# Mutations at the interface between a nanobody and a bacterial thermonuclease family protein

Target, a bacterial thermonuclease family protein: MSSTAPSNSENDLYTYKAKITSVYDGDTVTANVDLGFKTWAHGEKIRLYRINTPEVRGVERPQGLISRDWLREKLMDKEVLIRTVRDKKGKYGRYLAEIFLDGVNINEQLVEEGLAEYKEY

Starting nanobody, numbered sequentially along the chain: QVKLEESGGGLVQAGRSLRLSCAASEHVSGNYFMGWFRQAPGKERESVAVINLRTGSTSYADSVKGRFTISRDNAKKTLYLQMNSLKPEDTAVYYCAALGVFLRGGTSWGQGTQVTVSS

Computed backbone of the complex, before any changes:
Amino acid sequence: MSSTAPSNSENDLYTYKAKITSVYDGDTVTANVDLGFKTWAHGEKIRLYRINTPEVRGVERPQGLISRDWLREKLMDKEVLIRTVRDKKGKYGRYLAEIFLDGVNINEQLVEEGLAEYKEY
Amino acid sequence: QVKLEESGGGLVQAGRSLRLSCAASEHVSGNYFMGWFRQAPGKERESVAVINLRTGSTSYADSVKGRFTISRDNAKKTLYLQMNSLKPEDTAVYYCAALGVFLRGGTSWGQGTQVTVSS
């Protein structure tokens, strides 16, 4: 299905201010999300869209910790913008999203730093 | 095609130290990590320490944290593993490796160097 996207204001319906409260691994975080109208979704699990990082358990653990610790240093307790994909939780109870810090797409920065690879959906 | 050569292994008493070296060829690769892995008799190969070549960040297996230090000398293209406070449990063949973001079949391995820690 293909259609012309509406104005930029409609694209903003899926972009939210959020504060990162924990980082589980290099591609999974928890955030408190500002939904507007003095309404917050606390403790939302966010999966970083279109990338993969090494697991923090098992044989990949040392590489996974490098990606996780980088992301923690970058995002912990920071206010970010989160742009969700389809604005709903997937089968693992996590929203898929891109995270922007000061205008920088963090999903892309992880790949550029050699800490993640792109994943096709 | 990266060639890796380990050295510095040997027999050492528990509590003592060893330093392993891994010389890499000048061949440039797309690898993002280098690391040390080890395999004890009857066990699977495990990650010991890794370093991200772009950021310099390091990470260690829980069993060696605080005792082992990975480092590299970019000018000499040499990777090091300083192993302090060695335990008999550290006895293994130690391998140097160059890898991408994930450990996969494209990983380049050295031939290994034996470390034996006597009690």
């Amino acid at each position: 299905m293909s259609s012309t996207a509406p104005s930029n204001s409609e694209n903003d319906l899926y972009t939210y201010k959020a504060k990162i409260t924990s980082v589980y691994d290099g591609d999974t975080v928890t955030a408190n999300v500002d939904l507007g109208f003095k309404t917050w979704a606390h403790g939302e699990k966010i999966r970083l869209y279109r990338i993969n990082t090494p697991e923090v358990r098992g044989v990949e653990r040392p590489q996974g910790l490098i990606s996780r610790d980088w992301l923690r240093e970058k995002l912990m307790d920071k206010e970010v913008l989160i742009r969700t994909v389809r604005d709903k939780k997937g089968k693992y109870g996590r929203y898929l999203a891109e995270i922007f810090l000061d205008g920088v797409n963090i999903n892309e920065q992880l790949v550029e730093e050699g800490l993640a690879e792109y994943k096709e959906y | 095609q990266v060639k890796l050569e380990e050295s510095g292994g040997g027999l050492v008493q528990a509590g003592r130290s060893l330093r392993l070296s891994c010389a890499a060829s000048e061949h440039v690769s797309g690898n993002y990590f280098m690391g040390w892995f080890r395999q004890a008799p009857g066990k699977e190969r495990e990650s010991v320490a890794v370093i991200n070549l772009r950021t310099g960040s390091t990470s260690y297996a829980d069993s060696v944290k605080g005792r082992f230090t990975i480092s590299r000398d970019n000018a000499k293209k040499t990777l090091y593993l300083q192993m302090n406070s060695l335990k008999p449990e550290d006895t293994a063949v130690y391998y140097c490796a160059a890898l991408g973001v994930f450990l996969r079949g494209g990983t380049s391995w050295g031939q290994g160097t034996q470390v034996t820690v006597s009690s």

All structures and effects on binding described here are computed rather than measured.

## G100R

G100R, in CDR3, is favored by the calculation and becomes the reference. Gly100 makes no lasting contact, whereas arginine offers a long, positively charged side chain that forms a salt bridge with target Glu117. Binder Leu103 also gains a backbone hydrogen bond to target Glu60, so the benefit may extend along the loop.

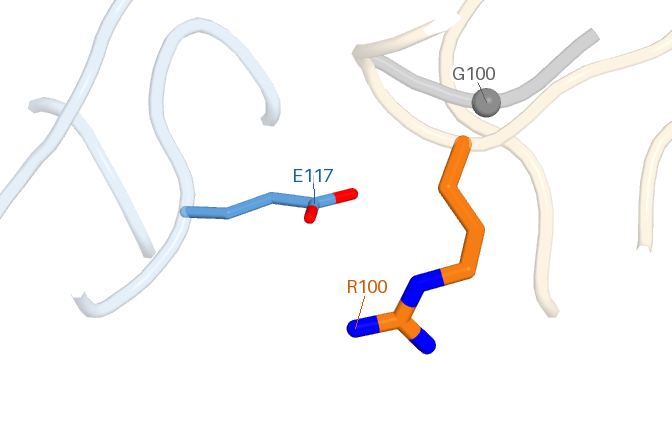
G100R beside target Glu117, with the old side chain gray, the new one orange and target residues blue. Each close-up shows one of several predicted models, with close polar atoms joined by dashes; a bond that most other predictions lack is treated as absent in the text.

## V50S

V50S gives a much poorer predicted binder and is dropped. In CDR2, Val50 rests against Pro62 and Gln63 of a target helix; with serine, the nanobody cannot be placed reliably. A small polar group probably cannot replace valine's nonpolar surface.

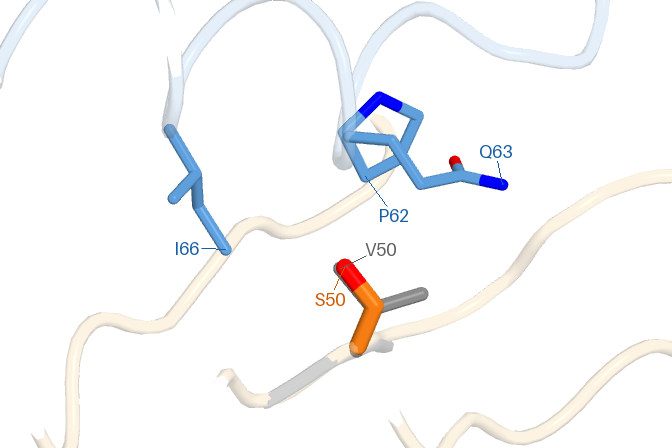
V50S laid onto the reference pose, with target Pro62, Gln63 and Ile66.

## Y32F + F102H

Y32F + F102H leaves predicted binding essentially unchanged, and the reference stays. In CDR1, Phe32 meets target Gly114 as tyrosine did. In CDR3, His102 keeps phenylalanine's contacts with target Asn52, Thr53, Pro54 and Glu117 and adds a hydrogen bond to Glu60, yet the pair brings no net gain.

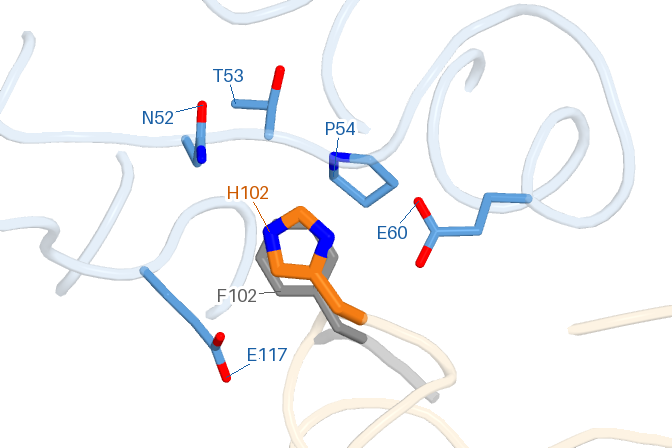
F102H with target Asn52, Thr53, Pro54, Glu60 and Glu117.

## F102W

The calculation strongly disfavors F102W, which is discarded. Phe102 lies between the target's Asn52–Pro54 loop and Glu117, but the tryptophan variant has no dependable binding mode. The larger indole ring may exceed the available space.

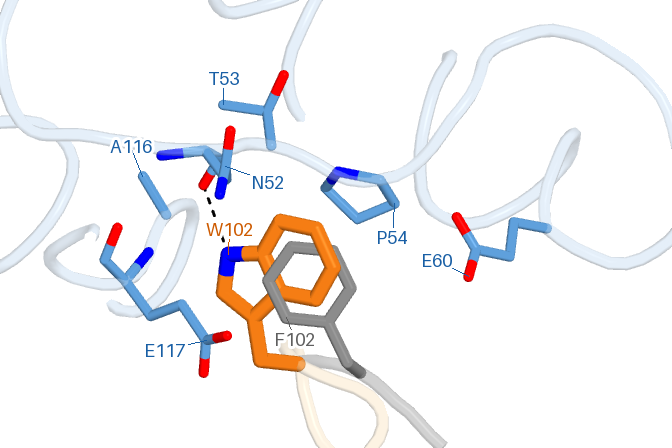
F102W with target Asn52, Thr53, Pro54, Glu60, Ala116 and Glu117.

## F102L

F102L makes a better predicted binder and is the new reference. Leucine retains phenylalanine's partners and adds a backbone hydrogen bond to target Glu117, while binder Arg100 exchanges its salt bridge with that residue for simple packing. A smaller hydrophobic side chain plausibly lets the CDR3 backbone settle more comfortably.

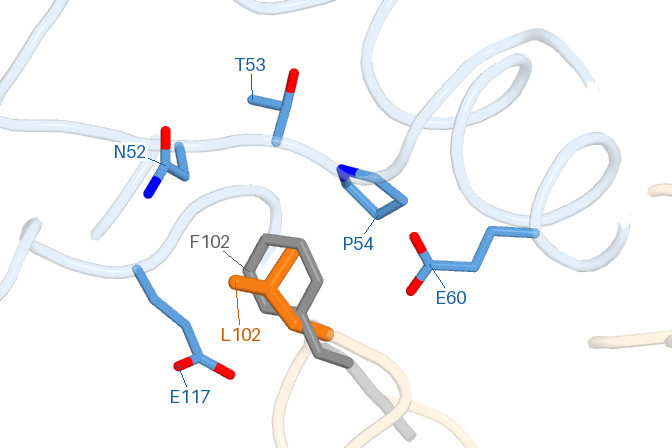
F102L with target Asn52, Thr53, Pro54, Glu60 and Glu117.

## V101N

V101N is disfavored by the calculation and is not kept. Val101, in CDR3, nestles against target Pro54 and the Gly114–Glu117 loop, and its backbone hydrogen-bonds to Glu117. Asparagine retains only packing against Gly114 and Glu117. The nanobody shifts, and its Phe33 leaves target Gln63 and Ile66. A polar amide seems ill suited to a site lined by proline, leucine and alanine.

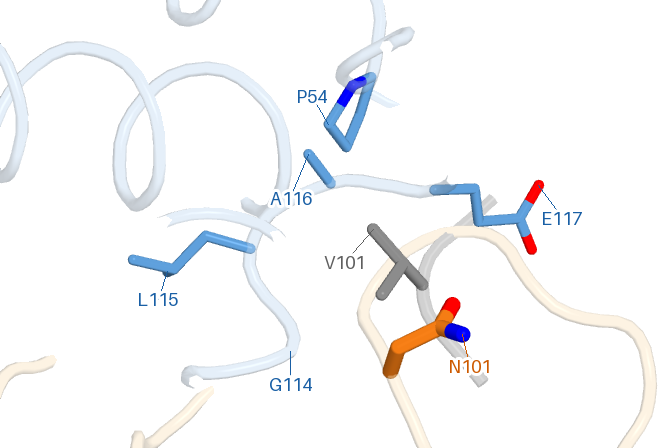
V101N with target Pro54 and Gly114 through Glu117.

## N31Y + T55I

The calculation favors N31Y + T55I, and both mutations enter the reference. Position 31, in CDR1, makes no persistent contact before or after. In CDR2, Thr55 only grazes target Glu113, whereas isoleucine lies against target Leu115, a natural hydrophobic partner.

Elsewhere, binder Phe37 and Leu103 gain contact with target Val59, while Ser47 loses its hydrogen bonds to that residue and Asp62 loses its salt bridge with target Arg61. Added nonpolar contact is a plausible explanation, but neither mutation can be credited alone.

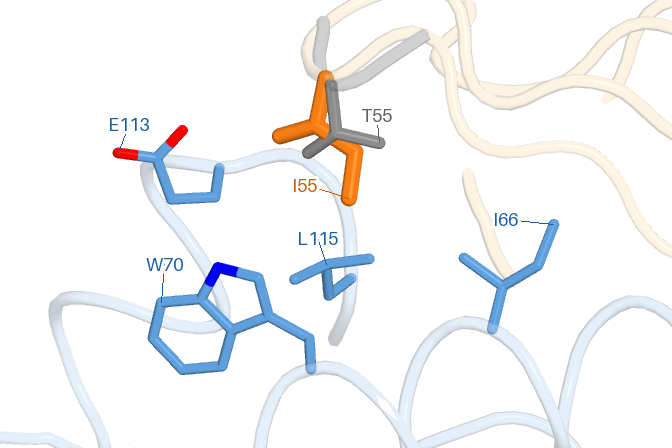
T55I with target Ile66, Trp70, Glu113 and Leu115.

## F33L + R104I

F33L + R104I yields a poorer predicted binder and is set aside. Phe33, in CDR1, spans target Gln63 and Ile66; leucine reaches only Gln63. In CDR3, isoleucine loses Arg104's faint contacts with target Asn52 and Glu60. Binder Val50 picks up Ile66, but Ser57 leaves it. Reduced coverage of the target helix may matter, although the mutations are not separated.

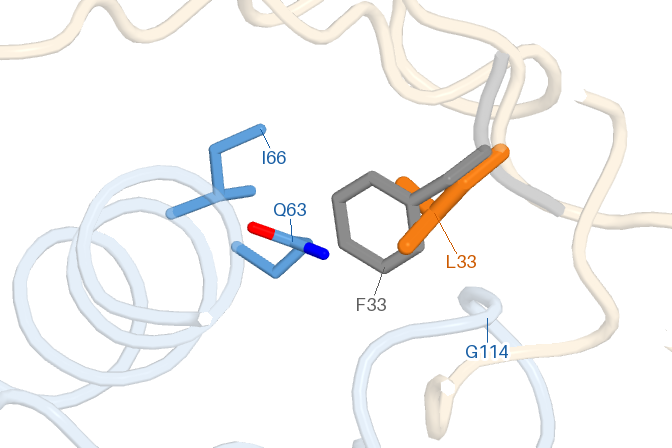
F33L with target Gln63, Ile66 and Gly114.

## R54N

The calculation is indifferent to R54N, so the reference keeps Arg54. This CDR2 arginine forms a salt bridge with target Glu113. Asparagine instead hydrogen-bonds to the glutamate's side chain and backbone, and binder Tyr32 gains contact with it too. Neutral polar contacts can apparently stand in for the charge pair.

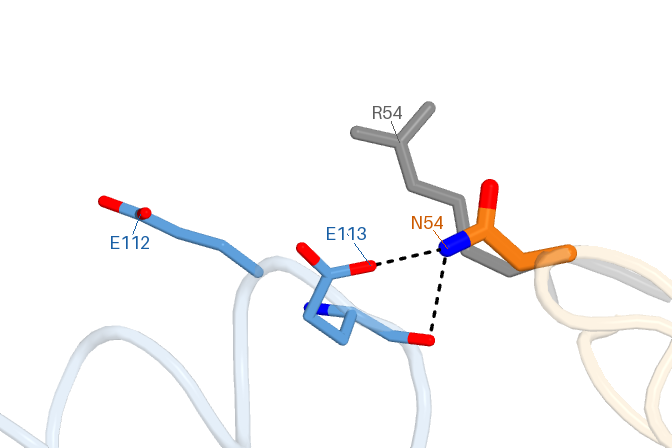
R54N with target Glu112 and Glu113.

## Y32L + N52V

Y32L + N52V is strongly disfavored and is not carried forward. Leu32 keeps tyrosine's contact with target Gly114 and adds Glu117. In CDR2, binder Asn52 hydrogen-bonds to the Gly114 backbone, which valine's side chain cannot do. Val52 instead meets target Ile66 and Leu115, while binder Phe33 and Ser57 lose Ile66. The missing hydrogen bond and rearranged packing may both contribute.

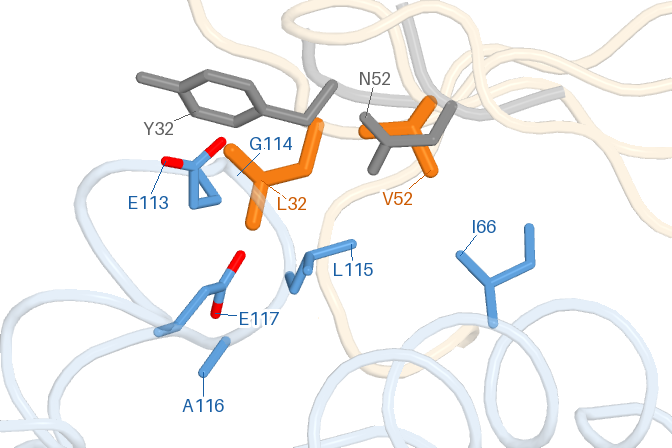
Y32L + N52V with target Ile66 and Glu113 through Glu117.

## V101I

V101I produces a poorer predicted binder, so valine stays. Isoleucine preserves valine's packing and the backbone hydrogen bond to target Glu117, although framework Ser47 loses a hydrogen bond to target Gln63. The local contacts do not explain the result; the extra carbon may strain a snug fit.

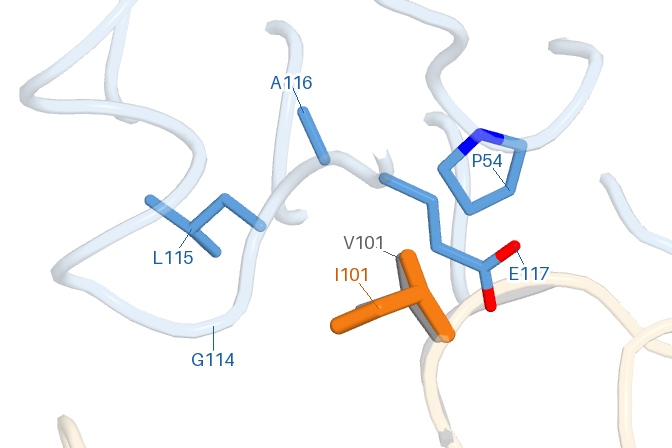
V101I with target Pro54 and Gly114 through Glu117.

## F33Q

F33Q is heavily disfavored by the calculation and is dropped. Glutamine merely brushes target Gln63 and Gly114, giving up phenylalanine's packing against Gln63 and Ile66. The salt bridge between binder Asp62 and target Arg61 returns without compensating. This helix face appears to need a broad nonpolar partner.

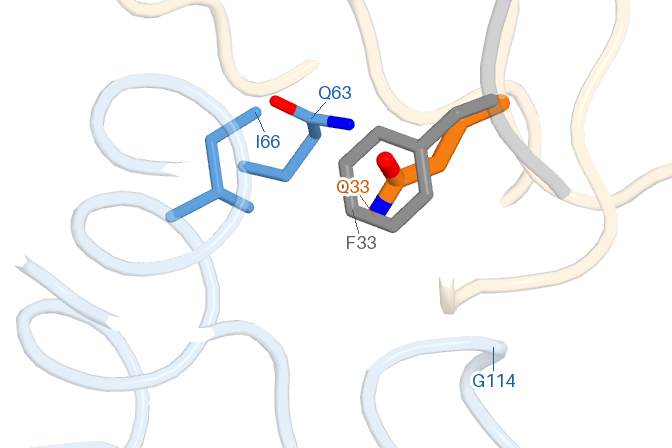
F33Q with target Gln63, Ile66 and Gly114.

## Y32N

With Y32N, predicted binding is about the same, and the reference is retained. Asparagine touches target Gly114 as tyrosine did, suggesting that the ring is dispensable. The nanobody also loses its salt bridge with target Glu113 and trades packing against target Val59 for a hydrogen bond from Ser47, at no evident net cost.

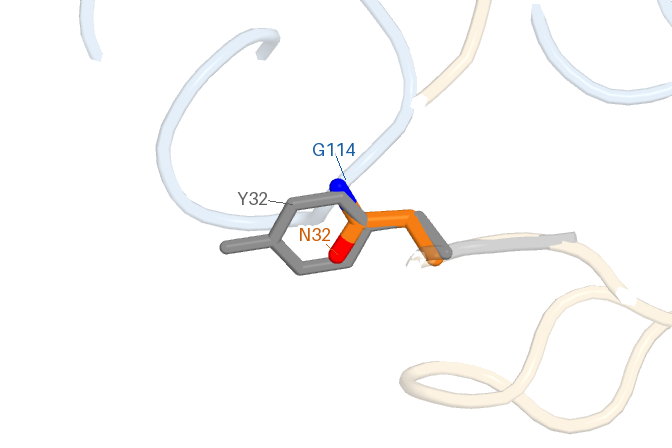
Y32N beside target Gly114.

## V101N with Tyr31 and Ile55 present

On the current reference, V101N gives a far poorer predicted binder and is again discarded. Asparagine abandons valine's site at target Pro54 and Gly114–Glu117, making a backbone hydrogen bond to target Gln63 instead. The pose shifts, and binder Leu102 and Leu103 take over parts of the vacated surface, supporting the idea that Val101 anchors CDR3.

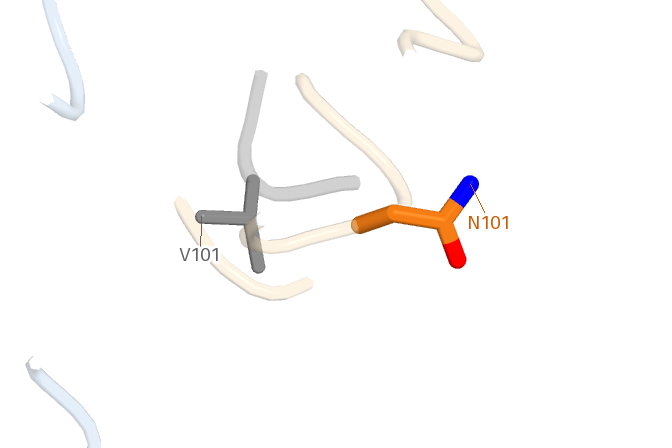
V101N with the earlier binder laid onto the new pose, where no target residue is close enough to draw.

## R54Y + V101I

The calculation disfavors R54Y + V101I, and neither mutation is kept. Tyr54 lies against target Glu113 and Gly114 but cannot form arginine's salt bridge. Ile101 adds target Thr53 to valine's partners, yet binder positions 101 and 102 both lose their backbone hydrogen bonds to target Glu117. Because V101I alone is disfavored, tyrosine need not be the cause.

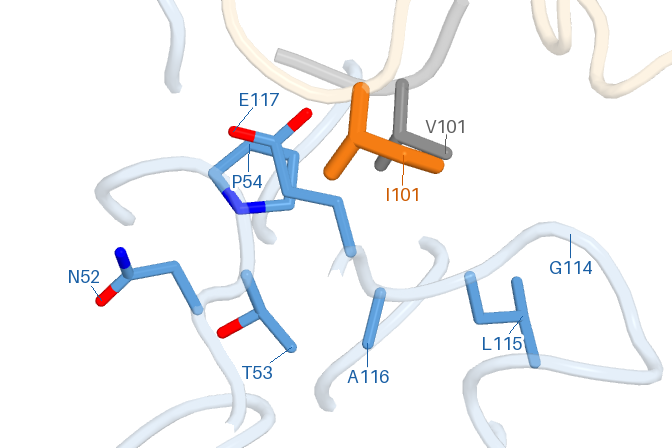
V101I with target Asn52 through Pro54 and Gly114 through Glu117.

## V101I + L102Y

V101I + L102Y is a much poorer predicted binder, leaving the reference unchanged. Ile101 keeps valine's packing, while Tyr102 gains target Glu60 and loses target Asn52. Neither retains its backbone hydrogen bond to target Glu117. The penalty exceeds that of V101I alone, suggesting that tyrosine crowds the loop further.

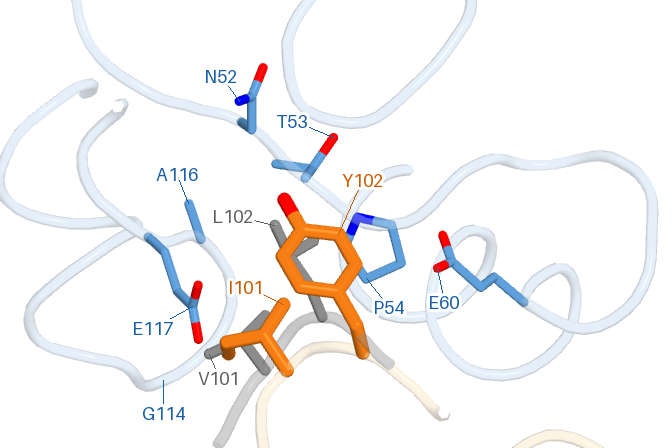
V101I + L102Y with target Asn52, Thr53, Pro54, Glu60, Gly114, Ala116 and Glu117.

## F33S + R100K

The calculation strongly disfavors F33S + R100K, and the pair is dropped. Serine loses phenylalanine's contacts with target Gln63 and Ile66. Lys100 only skims target Glu117, as Arg100 does in this reference. Losing the ring is the likelier cause, given F33Q, but a contribution from lysine cannot be excluded.

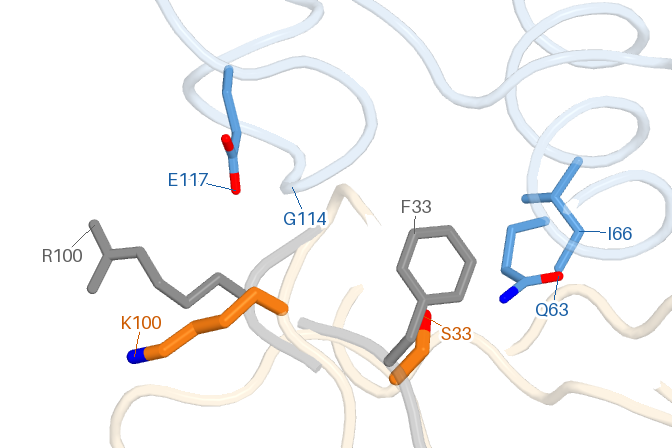
F33S + R100K with target Gln63, Ile66, Gly114 and Glu117.

## L102F

The reversion L102F is disfavored by the calculation, so leucine remains. Phenylalanine keeps leucine's packing and adds target Glu60, but the backbone hydrogen bond to target Glu117 disappears. This mirrors F102L and suggests that seating the backbone matters more than extra side-chain contact.

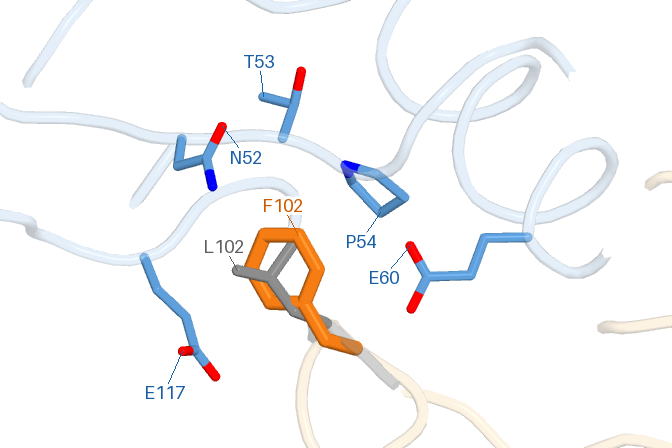
L102F with target Asn52, Thr53, Pro54, Glu60 and Glu117.

## The resulting nanobody and the target's preferences

The best design overall carries N31Y + T55I + G100R + F102L. It is a far better predicted binder than the starting nanobody, and its interface is modelled with confidence.

Final sequence: QVKLEESGGGLVQAGRSLRLSCAASEHVSGYYFMGWFRQAPGKERESVAVINLRIGSTSYADSVKGRFTISRDNAKKTLYLQMNSLKPEDTAVYYCAALRVLLRGGTSWGQGTQVTVSS

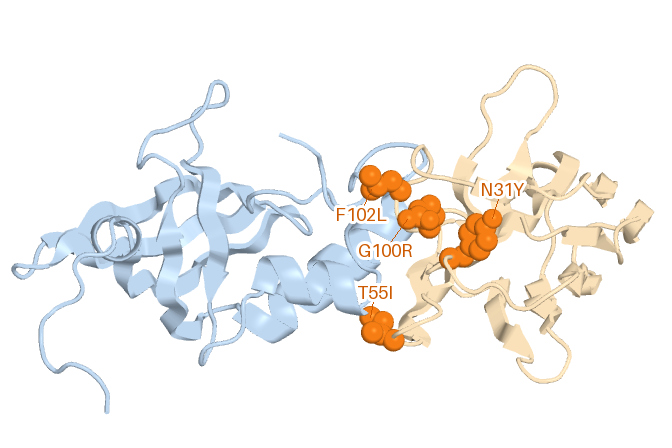
The final complex, with the target pale blue, the binder pale orange and side chains that differ from the start as orange spheres.

The predictions favor compact hydrophobic residues in CDR3: Val101 against target Pro54 and Gly114–Glu117, and Leu102 against target Asn52–Pro54, both with backbone hydrogen bonds to Glu117. Arginine is favored over glycine at binder position 100, although its salt bridge does not persist.

On the target helix bearing Pro62, Gln63 and Ile66, they favor the nonpolar surfaces of binder Phe33 and Val50. Paired mutations give more tentative support to Ile55, introduced with Tyr31, beside target Leu115, and to binder Asn52 as a hydrogen-bond partner for the Gly114 backbone. Binder positions 32 and 54 are more permissive, each accepting asparagine.

By these predictions, the changes to avoid are polar replacements at binder positions 33, 50 and 101, even modest enlargement of Val101, and bulky aromatic rings at 102.